# Varying an antibody against a TUDOR domain-containing protein

The target is Hypervirulence associated protein TUDOR domain-containing protein.

Target sequence: MSEEFKQGDKVEWKTSQGKTTGEVEKKLTSPTEIKGHHVAASKDHPEYLVKSEKTGKEAAHKPDALDKVEE

Starting antibody Fv, with heavy (HC) and light (LC) chains each numbered sequentially: VH: EVQLVQSGAEVKKPGSSVKVSCKASGGSFRYSGISWVRQAPGQGLEWMGAIAVVFDETNYAQKFQGRVTITADESTSTAYMELSSLRSEDTAVYYCARKALDGGGEYYWGQGTLVTVSS VL: NFMLTQPHSVSESPGKTVTISCTRSSGSITSSNVQWYQQRPGSAPTTVIYENSERPSGVPDRFSGSIDSSSNSASLTISGLKTEDEADYYCQSWDSGEYEMIFGGGTKLTVL

Co-folded model of the target and the binder:
Amino acid sequence: MSEEFKQGDKVEWKTSQGKTTGEVEKKLTSPTEIKGHHVAASKDHPEYLVKSEKTGKEAAHKPDALDKVEE
Amino acid sequence: EVQLVQSGAEVKKPGSSVKVSCKASGGSFRYSGISWVRQAPGQGLEWMGAIAVVFDETNYAQKFQGRVTITADESTSTAYMELSSLRSEDTAVYYCARKALDGGGEYYWGQGTLVTVSS
Amino acid sequence: NFMLTQPHSVSESPGKTVTISCTRSSGSITSSNVQWYQQRPGSAPTTVIYENSERPSGVPDRFSGSIDSSSNSASLTISGLKTEDEADYYCQSWDSGEYEMIFGGGTKLTVL
């Protein structure tokens, strides 16, 4: 239920253009100051920085928005 | 331990530009939020803008939109703030401030850079 | 943008306690975290409180931060005042609607 991800994990998530896949880059534990990446992360409610395999762009997601890709 | 070292003081003429550097050490530069804040003589702190390095995205205070450009260079762990069309009112000490996005959320401040704009 | 209002100056004797207020003009003080910075004359600011009430390493526990949602304010409390605490103090919060960092006007603390 409360899944913890590690750097390098393969994951998928939903975007406005459909599902995309990528890799977990970092665990985020503090908020950001940037409008397009408003991240409300804390130590108790972390978010994960993921990098899109297709575009190379980074995004932050809550754990429950990420699915680990098996094999 | 995080340290920020800024470039030296500058004297500029009205209408010119200034580019202040902020070199970070300690911690990860990539996972940094870096804000630029200035302080005119005898005045309070005024936010100019910020960059989240990993996202390569910036926000600027509305007052400075169109005159300020904030960038970061990961290869040198250095952030830059460039202010154009300088006026005498831009005379201030310019600070960079950094927080870790992957750690505690406190800001660490650079030593400040005095920019004097006079004819 | 909202404003953060601080008293212009406060003073108190060594060994006593002072509280510096930071009142938000619109929207809730609880919408974003509040930071507090200390600035001694001629020096860069340093963080004394972040995320409403957290102290950075090296900041004495006589510095504390709090939020009062009923008065829509944050407070910095400094107990056991020392002459070295004489400085300007700024609160800071985030305007989520405009995505801008907002500073209070600053409070000059004098330790008499």

All structures and binding outcomes here are computed predictions, not measurements.

## Trial 1

Q: After HC Lys99Arg and LC Tyr99Glu, how well does the antibody bind?

A: Less well, the model predicts, so the starting design stays. HC Lys99 forms a salt bridge with target Glu33 and a hydrogen bond to the backbone of target Pro31, while LC Tyr99 rests against target Lys35. The variant cannot be placed reliably on the target, and neither replacement can be blamed alone.

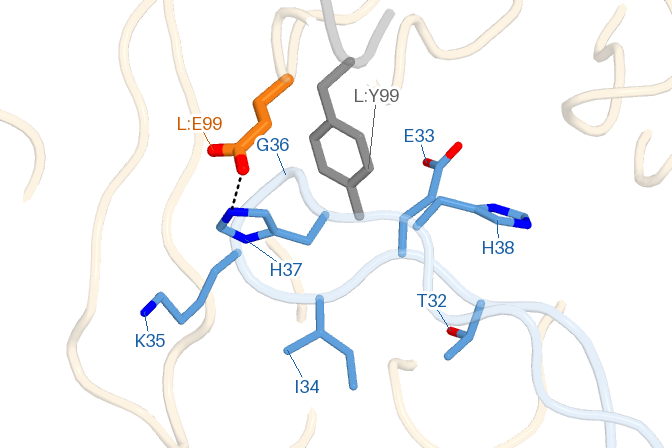
LC Tyr99Glu beside target Thr32 through His38, with the old side chain gray, the new one orange and target residues blue. Only one of the repeated predictions is pictured each time, with dashes for its possible hydrogen bonds; the text goes by what most predictions agree on, which may be fewer bonds.

## Trial 2

Q: Are HC Ala100Val and HC Gly103Ala worth making?

A: Probably not; binding is predicted to fall. Both original CDR-H3 residues hydrogen-bond through their backbones, HC Ala100 to target Ser30 and HC Gly103 to target Thr29. Larger side chains might shift the loop, but the variant's position is too uncertain to tell.

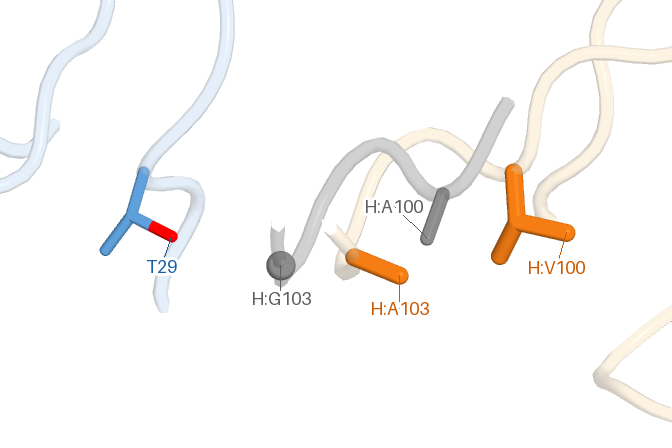
HC Gly103Ala and HC Ala100Val, shown with target Thr29.

## Trial 3

Q: Do HC Leu101Thr and HC Gly103Val loosen the hold on the target?

A: Yes, the predicted hold is reduced. HC Leu101 makes backbone-to-backbone hydrogen bonds with target Thr29 and Ser30 and packs against target Thr32. No dependable bound structure emerges for the variant. Both new side chains branch close to the backbone, which could strain that pairing.

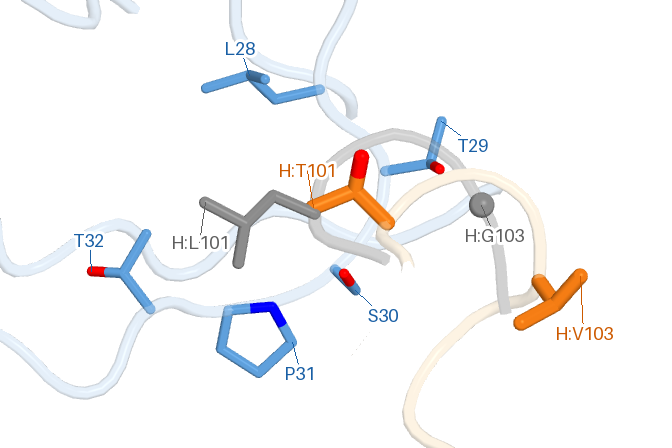
HC Leu101Thr and HC Gly103Val, laid onto the earlier design's pose beside target Leu28 through Thr32.

## Trial 4

Q: How does binding fare after HC Gly33Leu and HC Glu57Val?

A: It is predicted to improve, making this the best design so far. HC Gly33 has no steady contact, whereas leucine reaches target Ile34. At HC position 57, valine gives up glutamate's hydrogen bond to target His37, keeps the packing there and also meets Ile34.

Elsewhere, the HC Gly103 backbone gains a hydrogen bond to target Ser30, and HC Tyr107 loses one to target Glu33. Covering the nonpolar Ile34 plausibly explains the improvement, though the credit belongs to the pair. Both replacements carry forward.

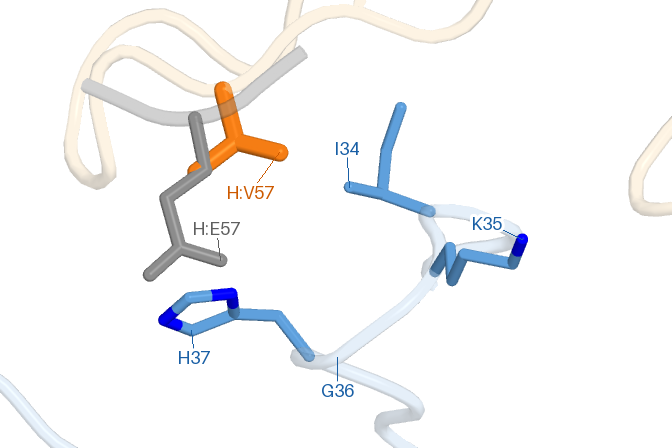
HC Glu57Val beside target Ile34, Lys35, Gly36 and His37.

## Trial 5

Q: Is it worth combining HC Leu101Ser with LC Glu51Gly?

A: Probably not; a large fall in binding is predicted. LC Glu51 only grazes target Pro31, while HC Leu101 pairs with the backbone of target Thr29 and Ser30 and leans on Thr32. That makes the lost leucine the likelier cause, although this variant has no trustworthy pose and does not separate the two.

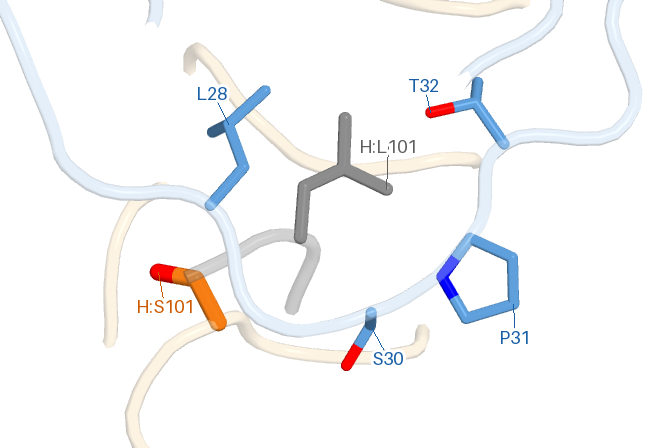
HC Leu101Ser, overlaid on the earlier design's pose with target Leu28, Ser30, Pro31 and Thr32.

## Trial 6

Q: Does HC Lys99Gly weaken the antibody's grip?

A: Yes, the computed grip is far weaker. Glycine has no side chain to reach the acidic target Glu33 or the backbone of target Pro31, and the model finds no convincing way to dock the variant. Lysine's positive tip is probably an important anchor, though glycine may also make the loop floppier.

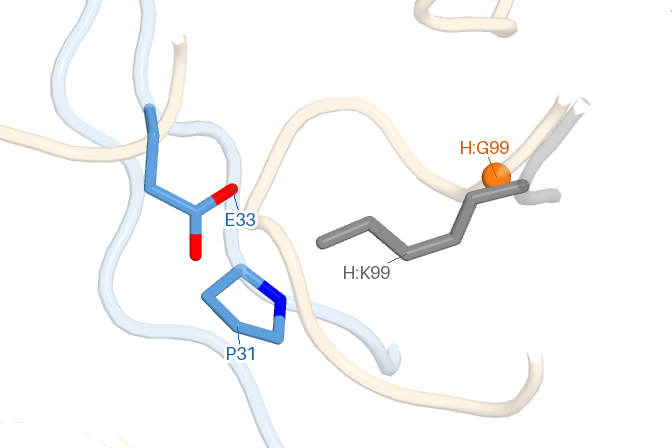
HC Lys99Gly, placed on the earlier design's pose near target Pro31 and Glu33.

## Trial 7

Q: With HC Leu101Ser alone, how well does the antibody bind?

A: Far less well, by prediction, so this replacement is enough to cause a loss like that in trial 5. The bound arrangement is again uncertain. Serine could in principle make the same backbone bonds to target Thr29 and Ser30, which suggests that leucine's nonpolar side chain matters, perhaps by steadying the loop against target Thr32.

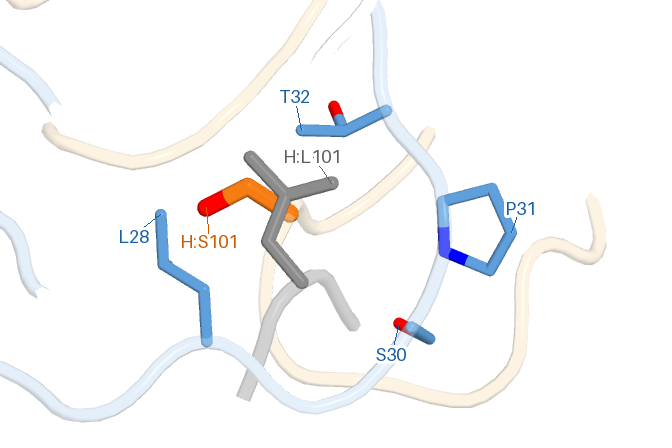
HC Leu101Ser with target Leu28, Ser30, Pro31 and Thr32.

## Trial 8

Q: Would HC Asn59Leu pay off?

A: Probably not; weaker binding is expected. In the best design so far, HC Asn59 touches target Ile34 and hydrogen-bonds to the backbone of target Lys35. Leucine keeps the packing but cannot make that bond, which may explain the loss. A more hydrophobic residue near Ile34 does not automatically help.

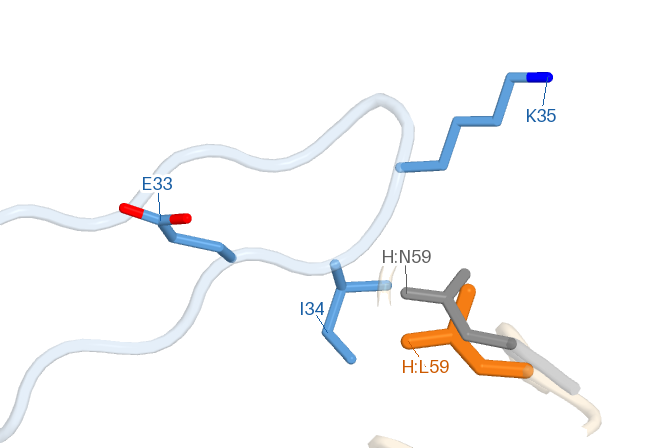
HC Asn59Leu beside target Glu33, Ile34 and Lys35.

## Trial 9

Q: Do HC Gly103Ser and HC Gly105Pro reduce the hold on the target?

A: No, the predicted hold becomes much firmer, and both join the best design so far. HC Ser103 keeps glycine's backbone hydrogen bonds to target Thr29 and Ser30. HC Pro105 loses its predecessor's backbone bond to Ser30 and only brushes that residue, while LC Tyr99 gains packing against target His38.

These contacts hardly explain so large a gain. Replacing two flexible glycines, one with a rigid proline, may help hold CDR-H3 in its binding shape, but their separate contributions are unknown.

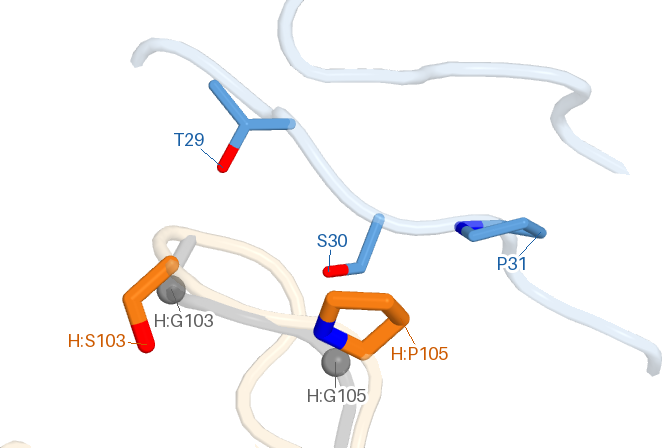
HC Gly103Ser and HC Gly105Pro with target Thr29, Ser30 and Pro31.

## Trial 10

Q: What happens to binding after HC Tyr31Asp and HC Pro105Gln?

A: It is predicted to drop sharply. HC Tyr31 hydrogen-bonds to target Glu25 and lies against target Glu25, Lys26 and Leu49; HC Pro105 just skims target Ser30. Aspartate removes the broad ring and could repel Glu25, while glutamine may relax CDR-H3. With no reliable structure for the variant, either explanation is possible.

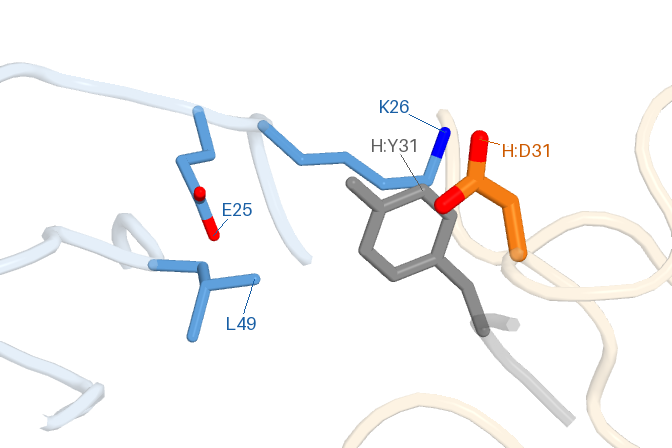
HC Tyr31Asp near target Glu25, Lys26 and Leu49.

## Trial 11

Q: Is there anything to gain from HC Ala100Lys with LC Tyr99Asn?

A: Probably not; modelled binding declines. HC Lys100 preserves alanine's backbone hydrogen bond to target Ser30. LC Tyr99, however, spans target Ile34, Lys35 and His38, and the smaller asparagine makes no lasting contact. Lost aromatic packing is the likelier cause, though the lysine may contribute.

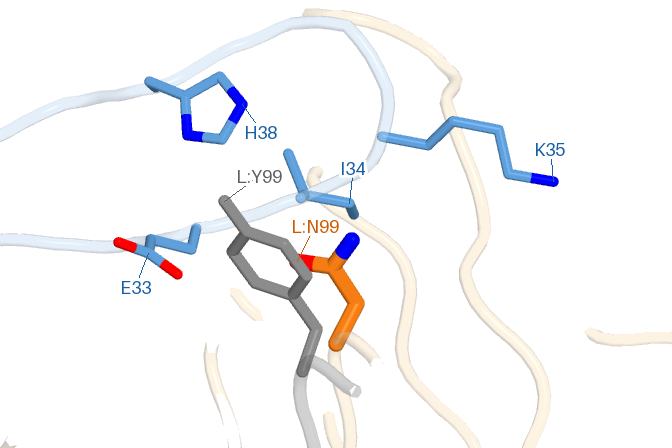
LC Tyr99Asn beside target Glu33, Ile34, Lys35 and His38.

## Trial 12

Q: Does LC Gly97Ser loosen the antibody's hold?

A: No, a firmer hold is predicted, and the serine is kept in the best design so far. Glycine at this CDR-L3 position has no consistent target contact, and serine makes only a glancing one with target Lys35. That seems too little to explain the gain; a less flexible loop is one possibility.

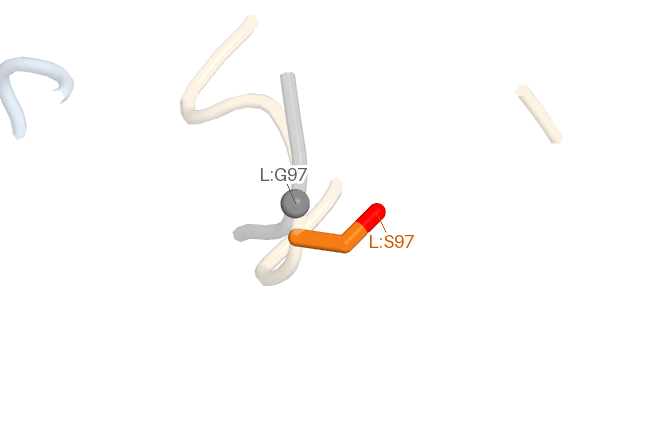
LC Gly97Ser, with no target residue close enough to be drawn.

## Trial 13

Q: After HC Asn59Met and HC Asp102Trp, how well does the antibody bind?

A: Much less well, according to the model. HC Asn59 now simply rests against target Ile34, while HC Asp102 packs against target Lys26 and forms a salt bridge with it. Tryptophan removes that charge pairing and adds considerable bulk. It is a reasonable suspect, but the variant's placement is unresolved and methionine could share the blame.

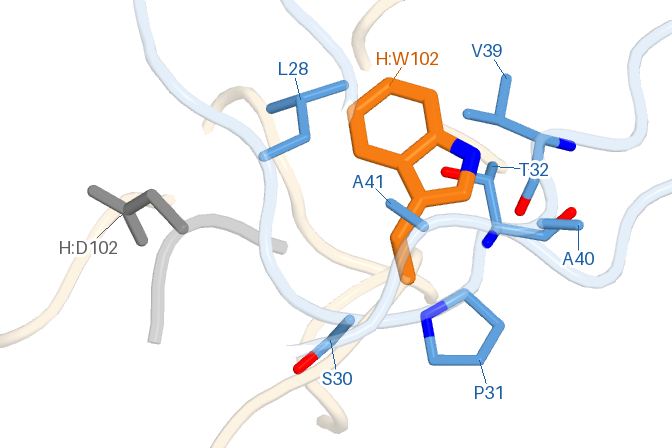
HC Asp102Trp, laid onto the earlier design's pose among target residues including Leu28, Ser30, Thr32 and Val39.

## Trial 14

Q: Are HC Arg30Lys and HC Ile51Leu worthwhile?

A: Not for binding; little change is expected, and neither is kept. Lysine retains arginine's salt bridges to target Glu25 and Glu58, and leucine, like isoleucine, scarcely reaches target Ile34. Either positive side chain appears to suit this acidic pair.

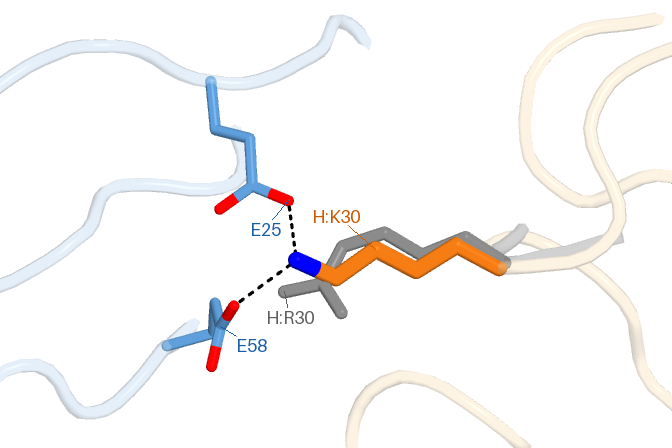
HC Arg30Lys with target Glu25 and Glu58.

## Trial 15

Q: Does HC Leu101Gln reduce the grip on the target?

A: Yes, the predicted grip is greatly reduced. Leucine's backbone bonds to target Thr29 and Ser30 and its packing against Thr32 give way to an uncertain pose. Glutamine is much closer to leucine in size than serine is, yet it also fares badly, suggesting that this position needs leucine's nonpolar character or shape.

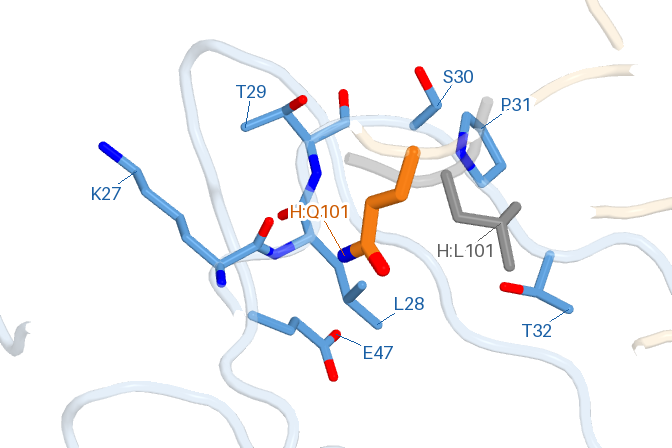
HC Leu101Gln, overlaid on the earlier design's pose with target Lys27 through Thr32 and Glu47.

## Trial 16

Q: How well does the antibody bind with HC Val54Ile and HC Val57Phe?

A: Far less well, the model predicts, so both valines stay. HC Ile54 keeps the contact with target Glu58 and adds target Leu49. HC Phe57 keeps target Ile34 and His37 and adds Gly36. HC Leu33, whose contact with Ile34 comes and goes between designs, regains it.

Meanwhile, LC Glu98 loses a salt bridge to target Lys35, and LC Tyr99 loses both a hydrogen bond and packing with target His38. The extra bulk in CDR-H2 may push this target loop away from the light chain.

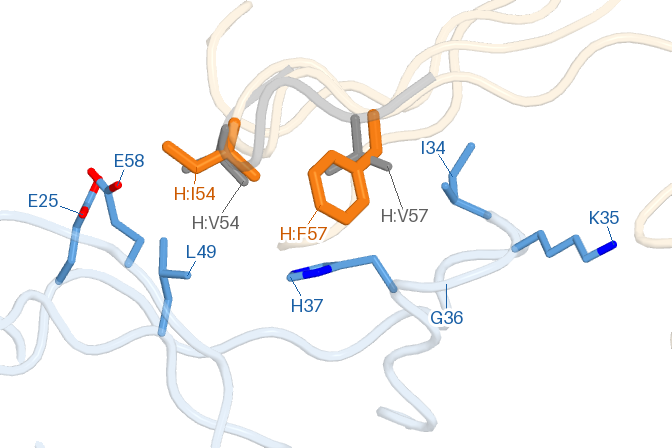
HC Val57Phe and HC Val54Ile with target Glu25, Ile34 through His37, Leu49 and Glu58.

## The best design

The overall best is the design from trial 12, predicted to bind far better than the start and modelled with a confident interface. It carries HC Gly33Leu, HC Glu57Val, HC Gly103Ser, HC Gly105Pro and LC Gly97Ser.

Final sequence: VH: EVQLVQSGAEVKKPGSSVKVSCKASGGSFRYSLISWVRQAPGQGLEWMGAIAVVFDVTNYAQKFQGRVTITADESTSTAYMELSSLRSEDTAVYYCARKALDSGPEYYWGQGTLVTVSS VL: NFMLTQPHSVSESPGKTVTISCTRSSGSITSSNVQWYQQRPGSAPTTVIYENSERPSGVPDRFSGSIDSSSNSASLTISGLKTEDEADYYCQSWDSSEYEMIFGGGTKLTVL

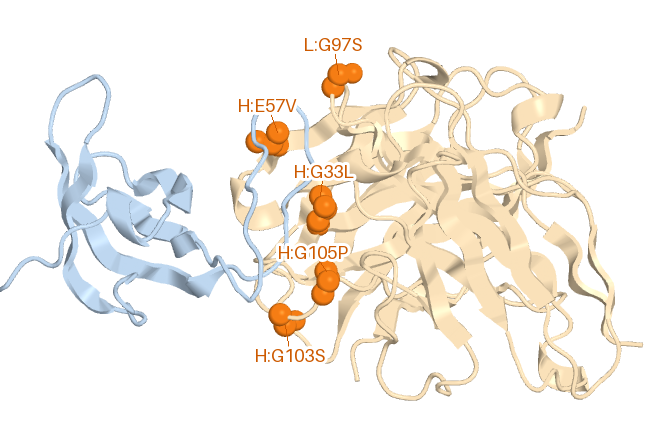
The whole final complex, with the target pale blue, the antibody pale orange and side chains that differ from the start as orange spheres.

## What this target wants from a binder

Along the target loop from Thr29 to Glu33, the predictions favor backbone hydrogen bonds from HC positions 100, 101 and 103. Single replacements make the clearest case for nonpolar HC Leu101 against target Thr32 and positive HC Lys99 against target Glu33. Serine and proline together at HC 103 and 105 are preferred to glycines, as is serine at LC 97.

On the target's strands, the favored design matches charges, with HC Arg30 (or lysine) facing Glu25 and Glu58 and HC Asp102 facing Lys26. The rings of HC Tyr31 and HC Phe55 cover target Leu49.

Around target Ile34 through His38, the predictions favor HC Leu33 paired with compact HC Val57, polar HC Asn59, acidic LC Glu98 and aromatic LC Tyr99.

They argue against polar replacements at HC 101 and glycine at HC 99. Paired trials also caution against removing the HC Asp102 charge or either interface tyrosine, and against enlarging HC 54 and 57 together, where added heavy-chain contacts come with lost light-chain ones.